A nanobody against a tail assembly chaperone

A protein surface that mixes charged and very small side chains poses an awkward problem of recognition. The small residues offer little to grip, while each charged group gives up water on burial and needs something in return. Such was the site studied here, a largely helical face, bordered by loops, on a tail assembly chaperone from the Terrabacteria group. The binder was a nanobody, numbered sequentially along its chain rather than by an antibody convention. All structures and binding effects described here were computed, not measured.

The target sequence was: MNKLTFDTGLKTYTINEACEVRFNPTDSTFVRRLYEAFDALEKKQDTYREEVEKLSEPEKILAFADARDAEMRGVIDGLLGDSVCSSLFGNMNVYALADGLPAWCNLMLAIFAEVDASMSKEQKLTNPRIKKYMEKYKR

The starting nanobody was: QVQLQESGGGLVQPGGSLRLSCAASGDVSSINVMGWYRQSPGKQRELVATITSSGYTYHVYSVKGRFTISRENAKNAWYLQMNSLKPEDTGVYYCHAFIVSSPDSWGQGTQVTVSS

At the outset, the binder's CDR1 lay against the target's Glu71 and Val75, CDR2 ran from Asp66 to Asp82, and CDR3 reached Leu41 and Lys44. Each round edited the best design so far, the incumbent, and was judged against it.

The first round made the edit Y58N in CDR2, where Tyr58 had rested against the target's Asp66 and hydrogen-bonded to it. Carrying Y58N, the binder was predicted to attach more firmly, and it became the incumbent. Asn58 only grazed Asp66, but the binder's Leu47 reached target Ala63, and its Ser54 gained contacts with Asp77 and the Asp82 backbone. Removing the ring may have let the loop settle better.

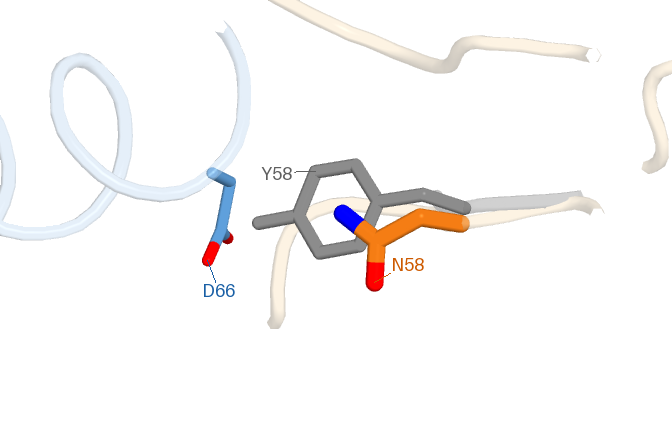
Y58N beside target Asp66, with the old side chain in gray, the new one in orange and target residues in blue. Each close-up shows one of several predicted models, with close polar atoms joined by dashes; the description keeps to bonds found in a majority of the models.

Round two combined T50G and Y56H in CDR2 with V100L in CDR3. Thr50 had touched the target's Ala70, Tyr56 its Arg73, and Val100 its Ala37, Leu41 and Val75. This variant's predicted binding was far weaker than the incumbent's. No reliable bound arrangement emerged, and with all three positions disturbed together, no single edit could be blamed.

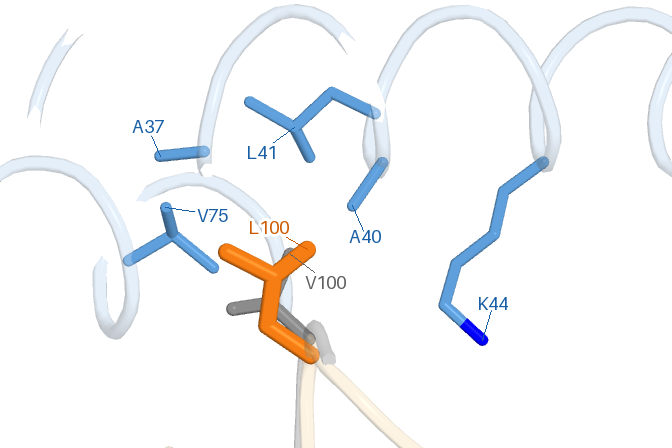
V100L among target Ala37, Ala40, Leu41, Lys44 and Val75.

Round three tried S54T in CDR2, whose serine had hydrogen-bonded to the target's Asp77 and the backbone of Asp82. Put simply, S54T made the modelled binder stick less tightly. Thr54 bonded to Asp82 but let go of Asp77, and several contacts elsewhere lapsed. The extra methyl group probably shifted the loop.

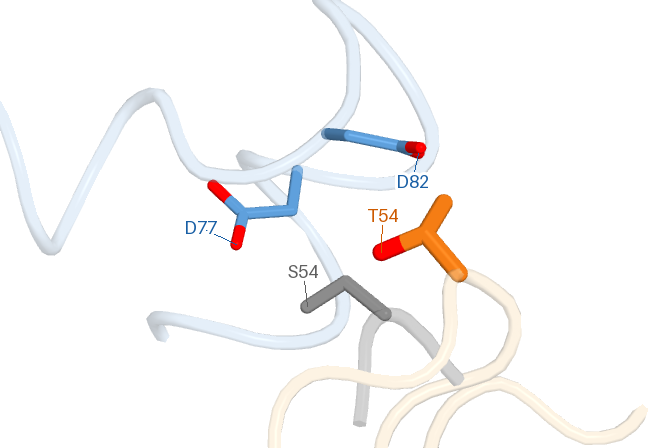
S54T beside target Asp77 and Asp82.

Round four made S54D, replacing the same serine between the target's Asp77 and Asp82. With this edit, recognition was expected to deteriorate sharply. Asp54 lay close to both carboxylates, and the binder's Tyr56 lost its contact with target Arg73. Repulsion, with no hydrogen bonds to compensate, was the likely cause.

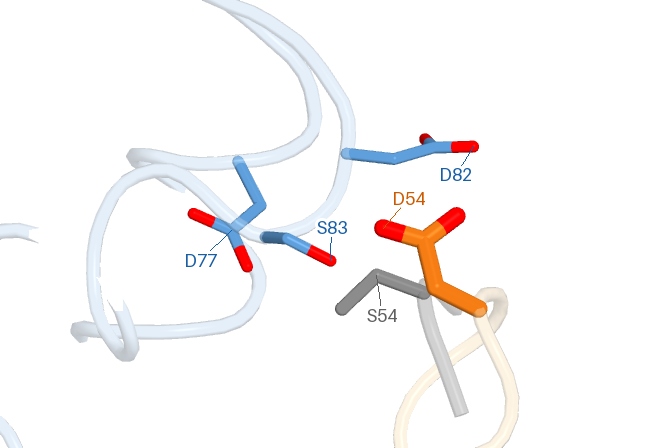
S54D near target Asp77, Asp82 and Ser83.

Round five combined S54D with N58R and, in CDR3, S101Y. Ser54 had bonded to the target's Asp77 and Asp82, Asn58 had brushed Asp66, and Ser101 had lacked a steady partner. Carrying all three edits, the binder was predicted to attach more firmly, and it became the incumbent. Arg58, though near the target's Arg73, formed a salt bridge with Asp69 and a hydrogen bond to the Asn91 backbone. Tyr101 covered Ala37 and Ala40. Asp54 remained near Asp77 but now accepted hydrogen bonds from the target's Ser83 and Ser86, which may explain why it was tolerated here. The gain belonged to the combination.

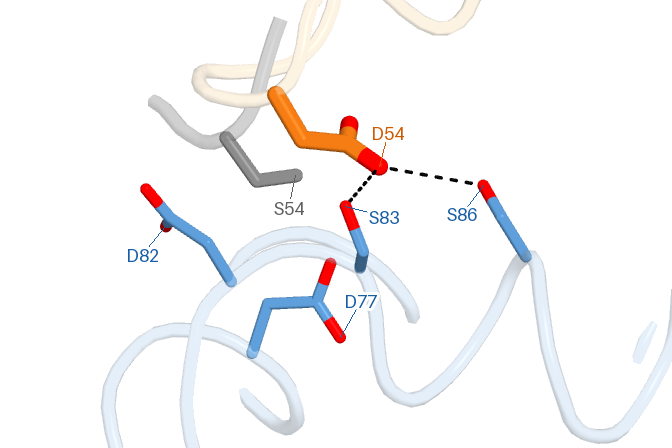
S54D with target Asp77, Asp82, Ser83 and Ser86.

Round six paired Y56R with S102D in CDR3. Tyr56 had lain against the target's Arg73 and hydrogen-bonded to Asn91, while the backbone of Ser102 had bonded to Lys44. The variant's computed binding was much weaker than the incumbent's. Arg56 merely skimmed Ser86, Asp102 scarcely reached Lys44, and the binder's Asp54 lost its bond to Ser86. Both edits gave up contacts, so either could have contributed.

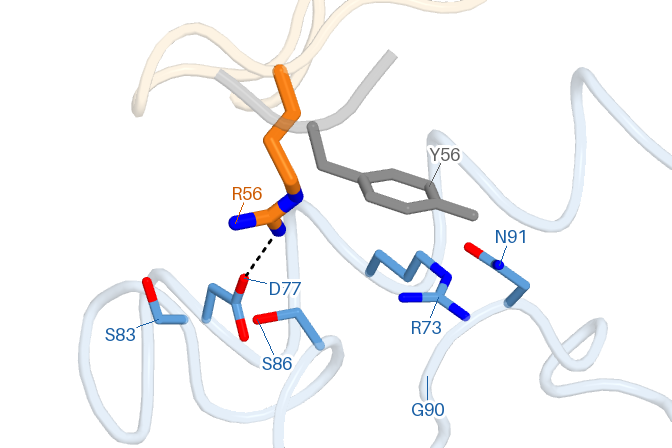
Y56R near target Arg73, Asp77, Ser86 and Asn91.

Round seven made S53N in CDR2, where the serine had hydrogen-bonded to the target's Asp82. In short, S53N made the binder stick more tightly in the prediction, and it was carried forward. Asn53 hardly met Asp82, while the binder's distant Tyr101 gained a hydrogen bond to the backbone of target Ala37. The local contacts did not explain the improvement.

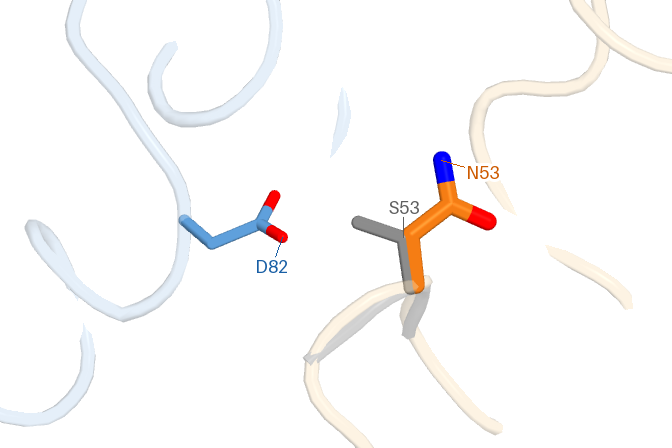
S53N beside target Asp82.

Round eight joined N53H to F98L in CDR3. Asn53 had been at the fringe of the target's Asp82, whereas Phe98 had spanned Leu41, Lys44 and Glu71. With these edits, predicted recognition deteriorated severely. The complex could not be modelled with confidence. Loss of the broad phenyl ring was a plausible cause, although the histidine could not be excluded.

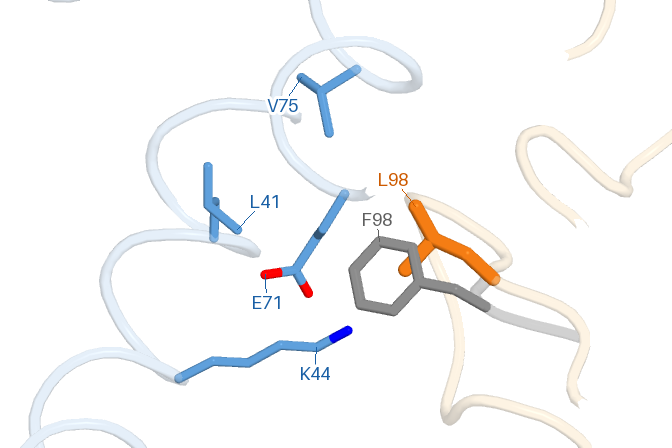
F98L among target Leu41, Lys44, Glu71 and Val75.

Round nine tested V33I in CDR1, where the valine had touched the target's Ala70. Carrying V33I, the binder was expected to attach less firmly. Ile33 reached Gly74 as well as Ala70, and the binder's Asn32 gained a bond to the Gly74 backbone. These added contacts did not account for the decline, though a longer side chain may have crowded the helix.

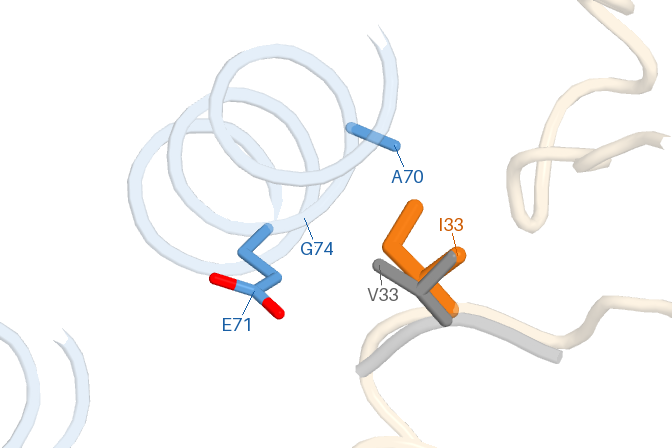
V33I facing target Ala70, Glu71 and Gly74.

Round ten made P103Q in CDR3, replacing a proline in only glancing contact with the target's Lys44. This variant's predicted binding was on par with that of the incumbent, which was retained. Gln103 stayed equally peripheral, suggesting that the position contributed little, although the binder's Tyr101 lost its bond to the Ala37 backbone.

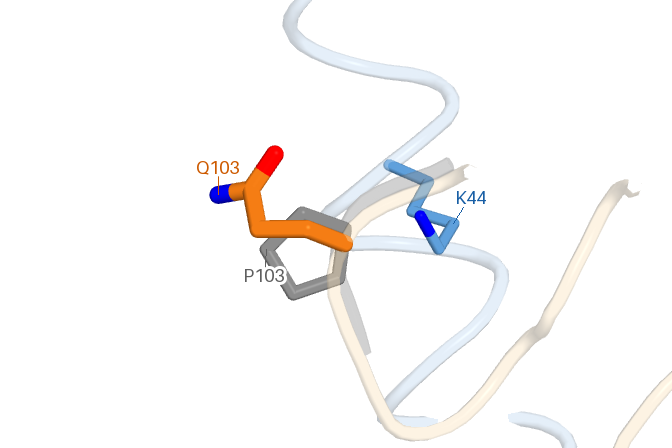
P103Q beside target Lys44.

Round eleven combined Y56R with Y101F. Tyr56 had contacted the target's Arg73 and bonded to Asn91; Tyr101 had covered Glu36, Ala37 and Ala40 and bonded to the Ala37 backbone. Put simply, the pair made the modelled binder stick far less tightly. Arg56 sat near the like charge of Arg73, and the binder's Asp54 and Arg58 lost their bonds to Ser86 and Asn91. Phe101 kept only Glu36 and Ala37. Arginine at 56 had now accompanied two large setbacks, which cast suspicion on it without isolating it.

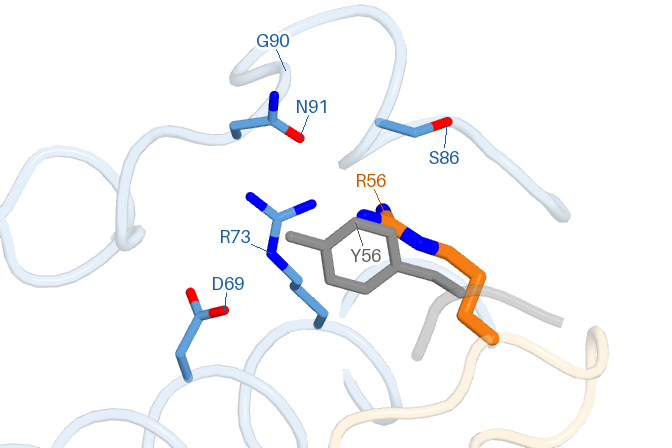
Y56R near target Asp69, Arg73, Ser86 and Asn91.

Round twelve made T50V and Y56F, each removing a hydroxyl group from CDR2. Thr50 had rested on the target's Ala70, and Tyr56 had met Arg73 and bonded to Asn91. With both edits made, recognition was predicted to improve, and the variant became the incumbent. Val50 still touched Ala70 and Phe56 still lay against Arg73, so the bond to Asn91 was dispensable. Valine plausibly suited the alanine's methyl group better, and a phenyl ring can pair well with arginine, but the two effects were not separated.

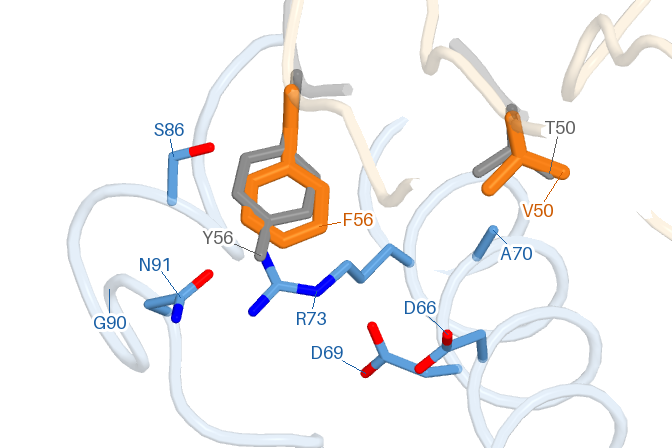
Y56F and T50V near target Asp69, Ala70, Arg73 and Asn91.

Round thirteen tried S102F, at a residue that had bonded to the target's Lys44 through its backbone. Carrying S102F, the binder was expected to attach with about equal firmness, and the incumbent stood. Phe102 kept the same bond and added no contact, as would be expected if only the main chain was engaged.

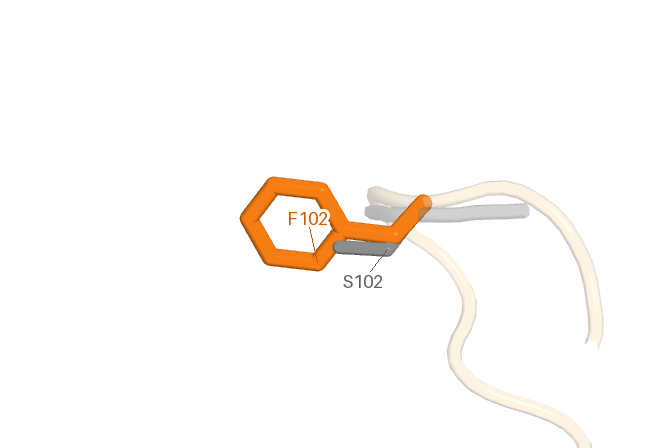
S102F, with no target residue close enough to be drawn.

Round fourteen made R58Y, restoring the original residue. Arg58 had touched the target's Asp66, paired with Asp69 and bonded to the Asn91 backbone. The variant's modelled binding was far weaker than the incumbent's. Tyr58 kept only the Asp66 contact, and the binder's Val60, Phe98 and Val100 each lost some packing. This single edit suggested that the long, positive side chain anchored CDR2 in a way the ring could not.

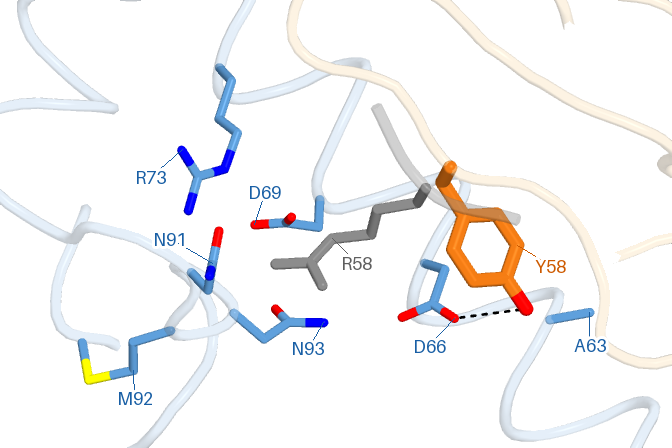
R58Y near target Asp66, Asp69, Arg73 and Asn91.

Round fifteen tested D54Y. Asp54 had hydrogen-bonded to the target's Ser83 and Ser86 while lying near Asp77. In plain terms, D54Y was predicted to make the binder stick less tightly. Tyr54 lay across Asp77, Gly78 and Asp82 and made neither serine bond. In this setting, those bonds apparently outweighed the nearby like charge.

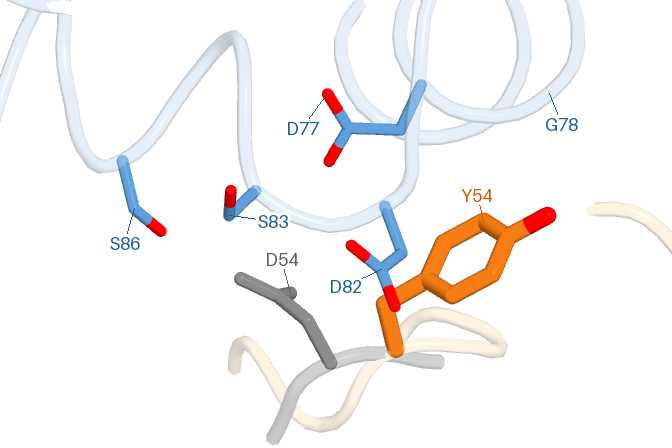
D54Y among target Asp77, Gly78, Asp82, Ser83 and Ser86.

Round sixteen made V33T, at the valine touching the target's Ala70. With this edit, predicted recognition continued essentially unaltered, and the valine stayed. Thr33 hydrogen-bonded to the Ala70 backbone and reached Glu71, but the binder's Phe98 and Tyr101 lost touch with Leu41 and Ala40. Gains and losses may have cancelled, with threonine fitting because it is close to valine in size.

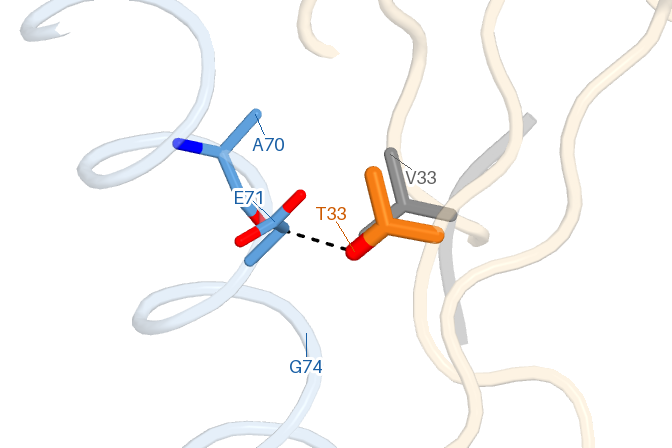
V33T facing target Ala70, Glu71 and Gly74.

Round seventeen combined V33N, F56Y and F98E, whose original side chains had contacted the target's Ala70, its Arg73, and its Leu41, Lys44 and Glu71, respectively. Carrying these edits, the binder was predicted to attach far less firmly. No dependable model of the complex resulted. Tyrosine had served at 56 before, so suspicion fell on the other edits, especially a carboxylate placed by the nonpolar Leu41 and acidic Glu71.

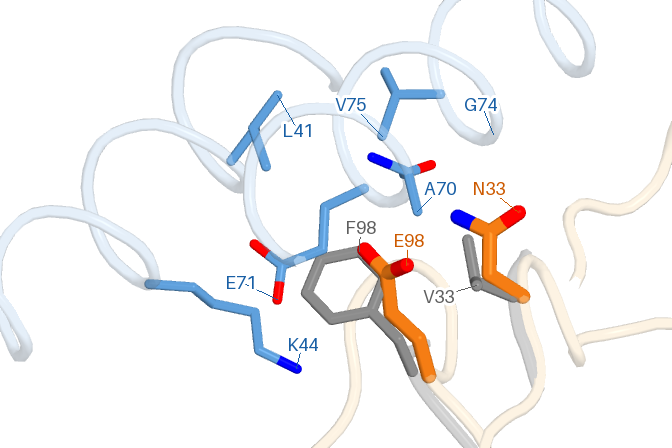
F98E and V33N, laid onto the earlier design's pose, near target Leu41, Lys44, Ala70 and Glu71.

Round eighteen paired F56D with H59S in CDR2. Phe56 had lain against the target's Arg73, and His59 had only skirted Asp66. This variant's computed binding was much weaker than the incumbent's. Neither new residue held a steady contact, so Asp56 formed no salt bridge with Arg73. Loss of the ring was the likelier cause, given how little His59 had touched.

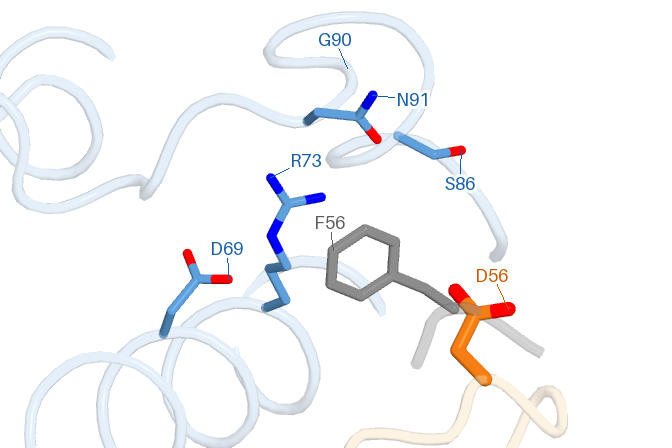
F56D near target Asp69, Arg73, Ser86 and Asn91.

The best design overall was therefore that of round twelve, which differed from the start by T50V, S53N, S54D, Y56F, Y58R and S101Y. It was predicted to bind far better than the starting nanobody, with a confidently modelled interface.

Its sequence was: QVQLQESGGGLVQPGGSLRLSCAASGDVSSINVMGWYRQSPGKQRELVAVITNDGFTRHVYSVKGRFTISRENAKNAWYLQMNSLKPEDTGVYYCHAFIVYSPDSWGQGTQVTVSS

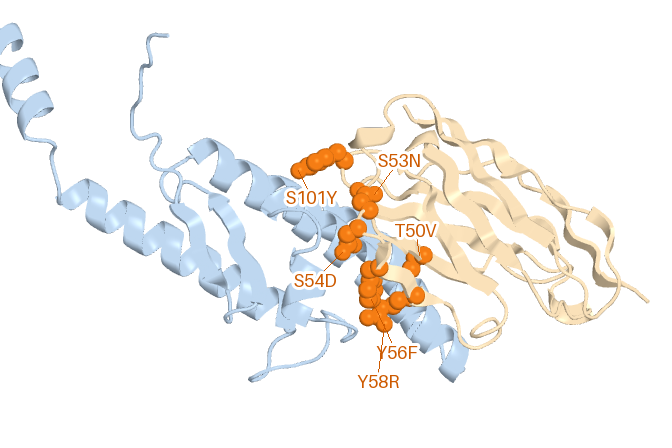
The final complex, with the target in pale blue, the binder in pale orange and side chains differing from the start as orange spheres.

The predictions favored a binder anchored through CDR2. They called for arginine at 58 to reach the target's Asp69 and Asn91 backbone, an aromatic ring at 56 against Arg73, and compact side chains over Ala70, with valine at 50 and valine or threonine at 33. Aspartate at 54 was favored only where it could bond to Ser83 and Ser86, and asparagine was preferred to serine at 53 for reasons that remained unclear. In CDR3, the best designs kept Phe98 and Val100 around the target's Leu41 and Tyr101 over Ala37 and Ala40, while positions 102 and 103 tolerated change.

The predictions disfavored tyrosine at 58, isoleucine at 33, threonine or tyrosine at 54, and an acid facing Asp77 and Asp82 without hydrogen-bond partners. Charged residues at 56 and replacements of Phe98 also looked best avoided, although they were tested only alongside other edits.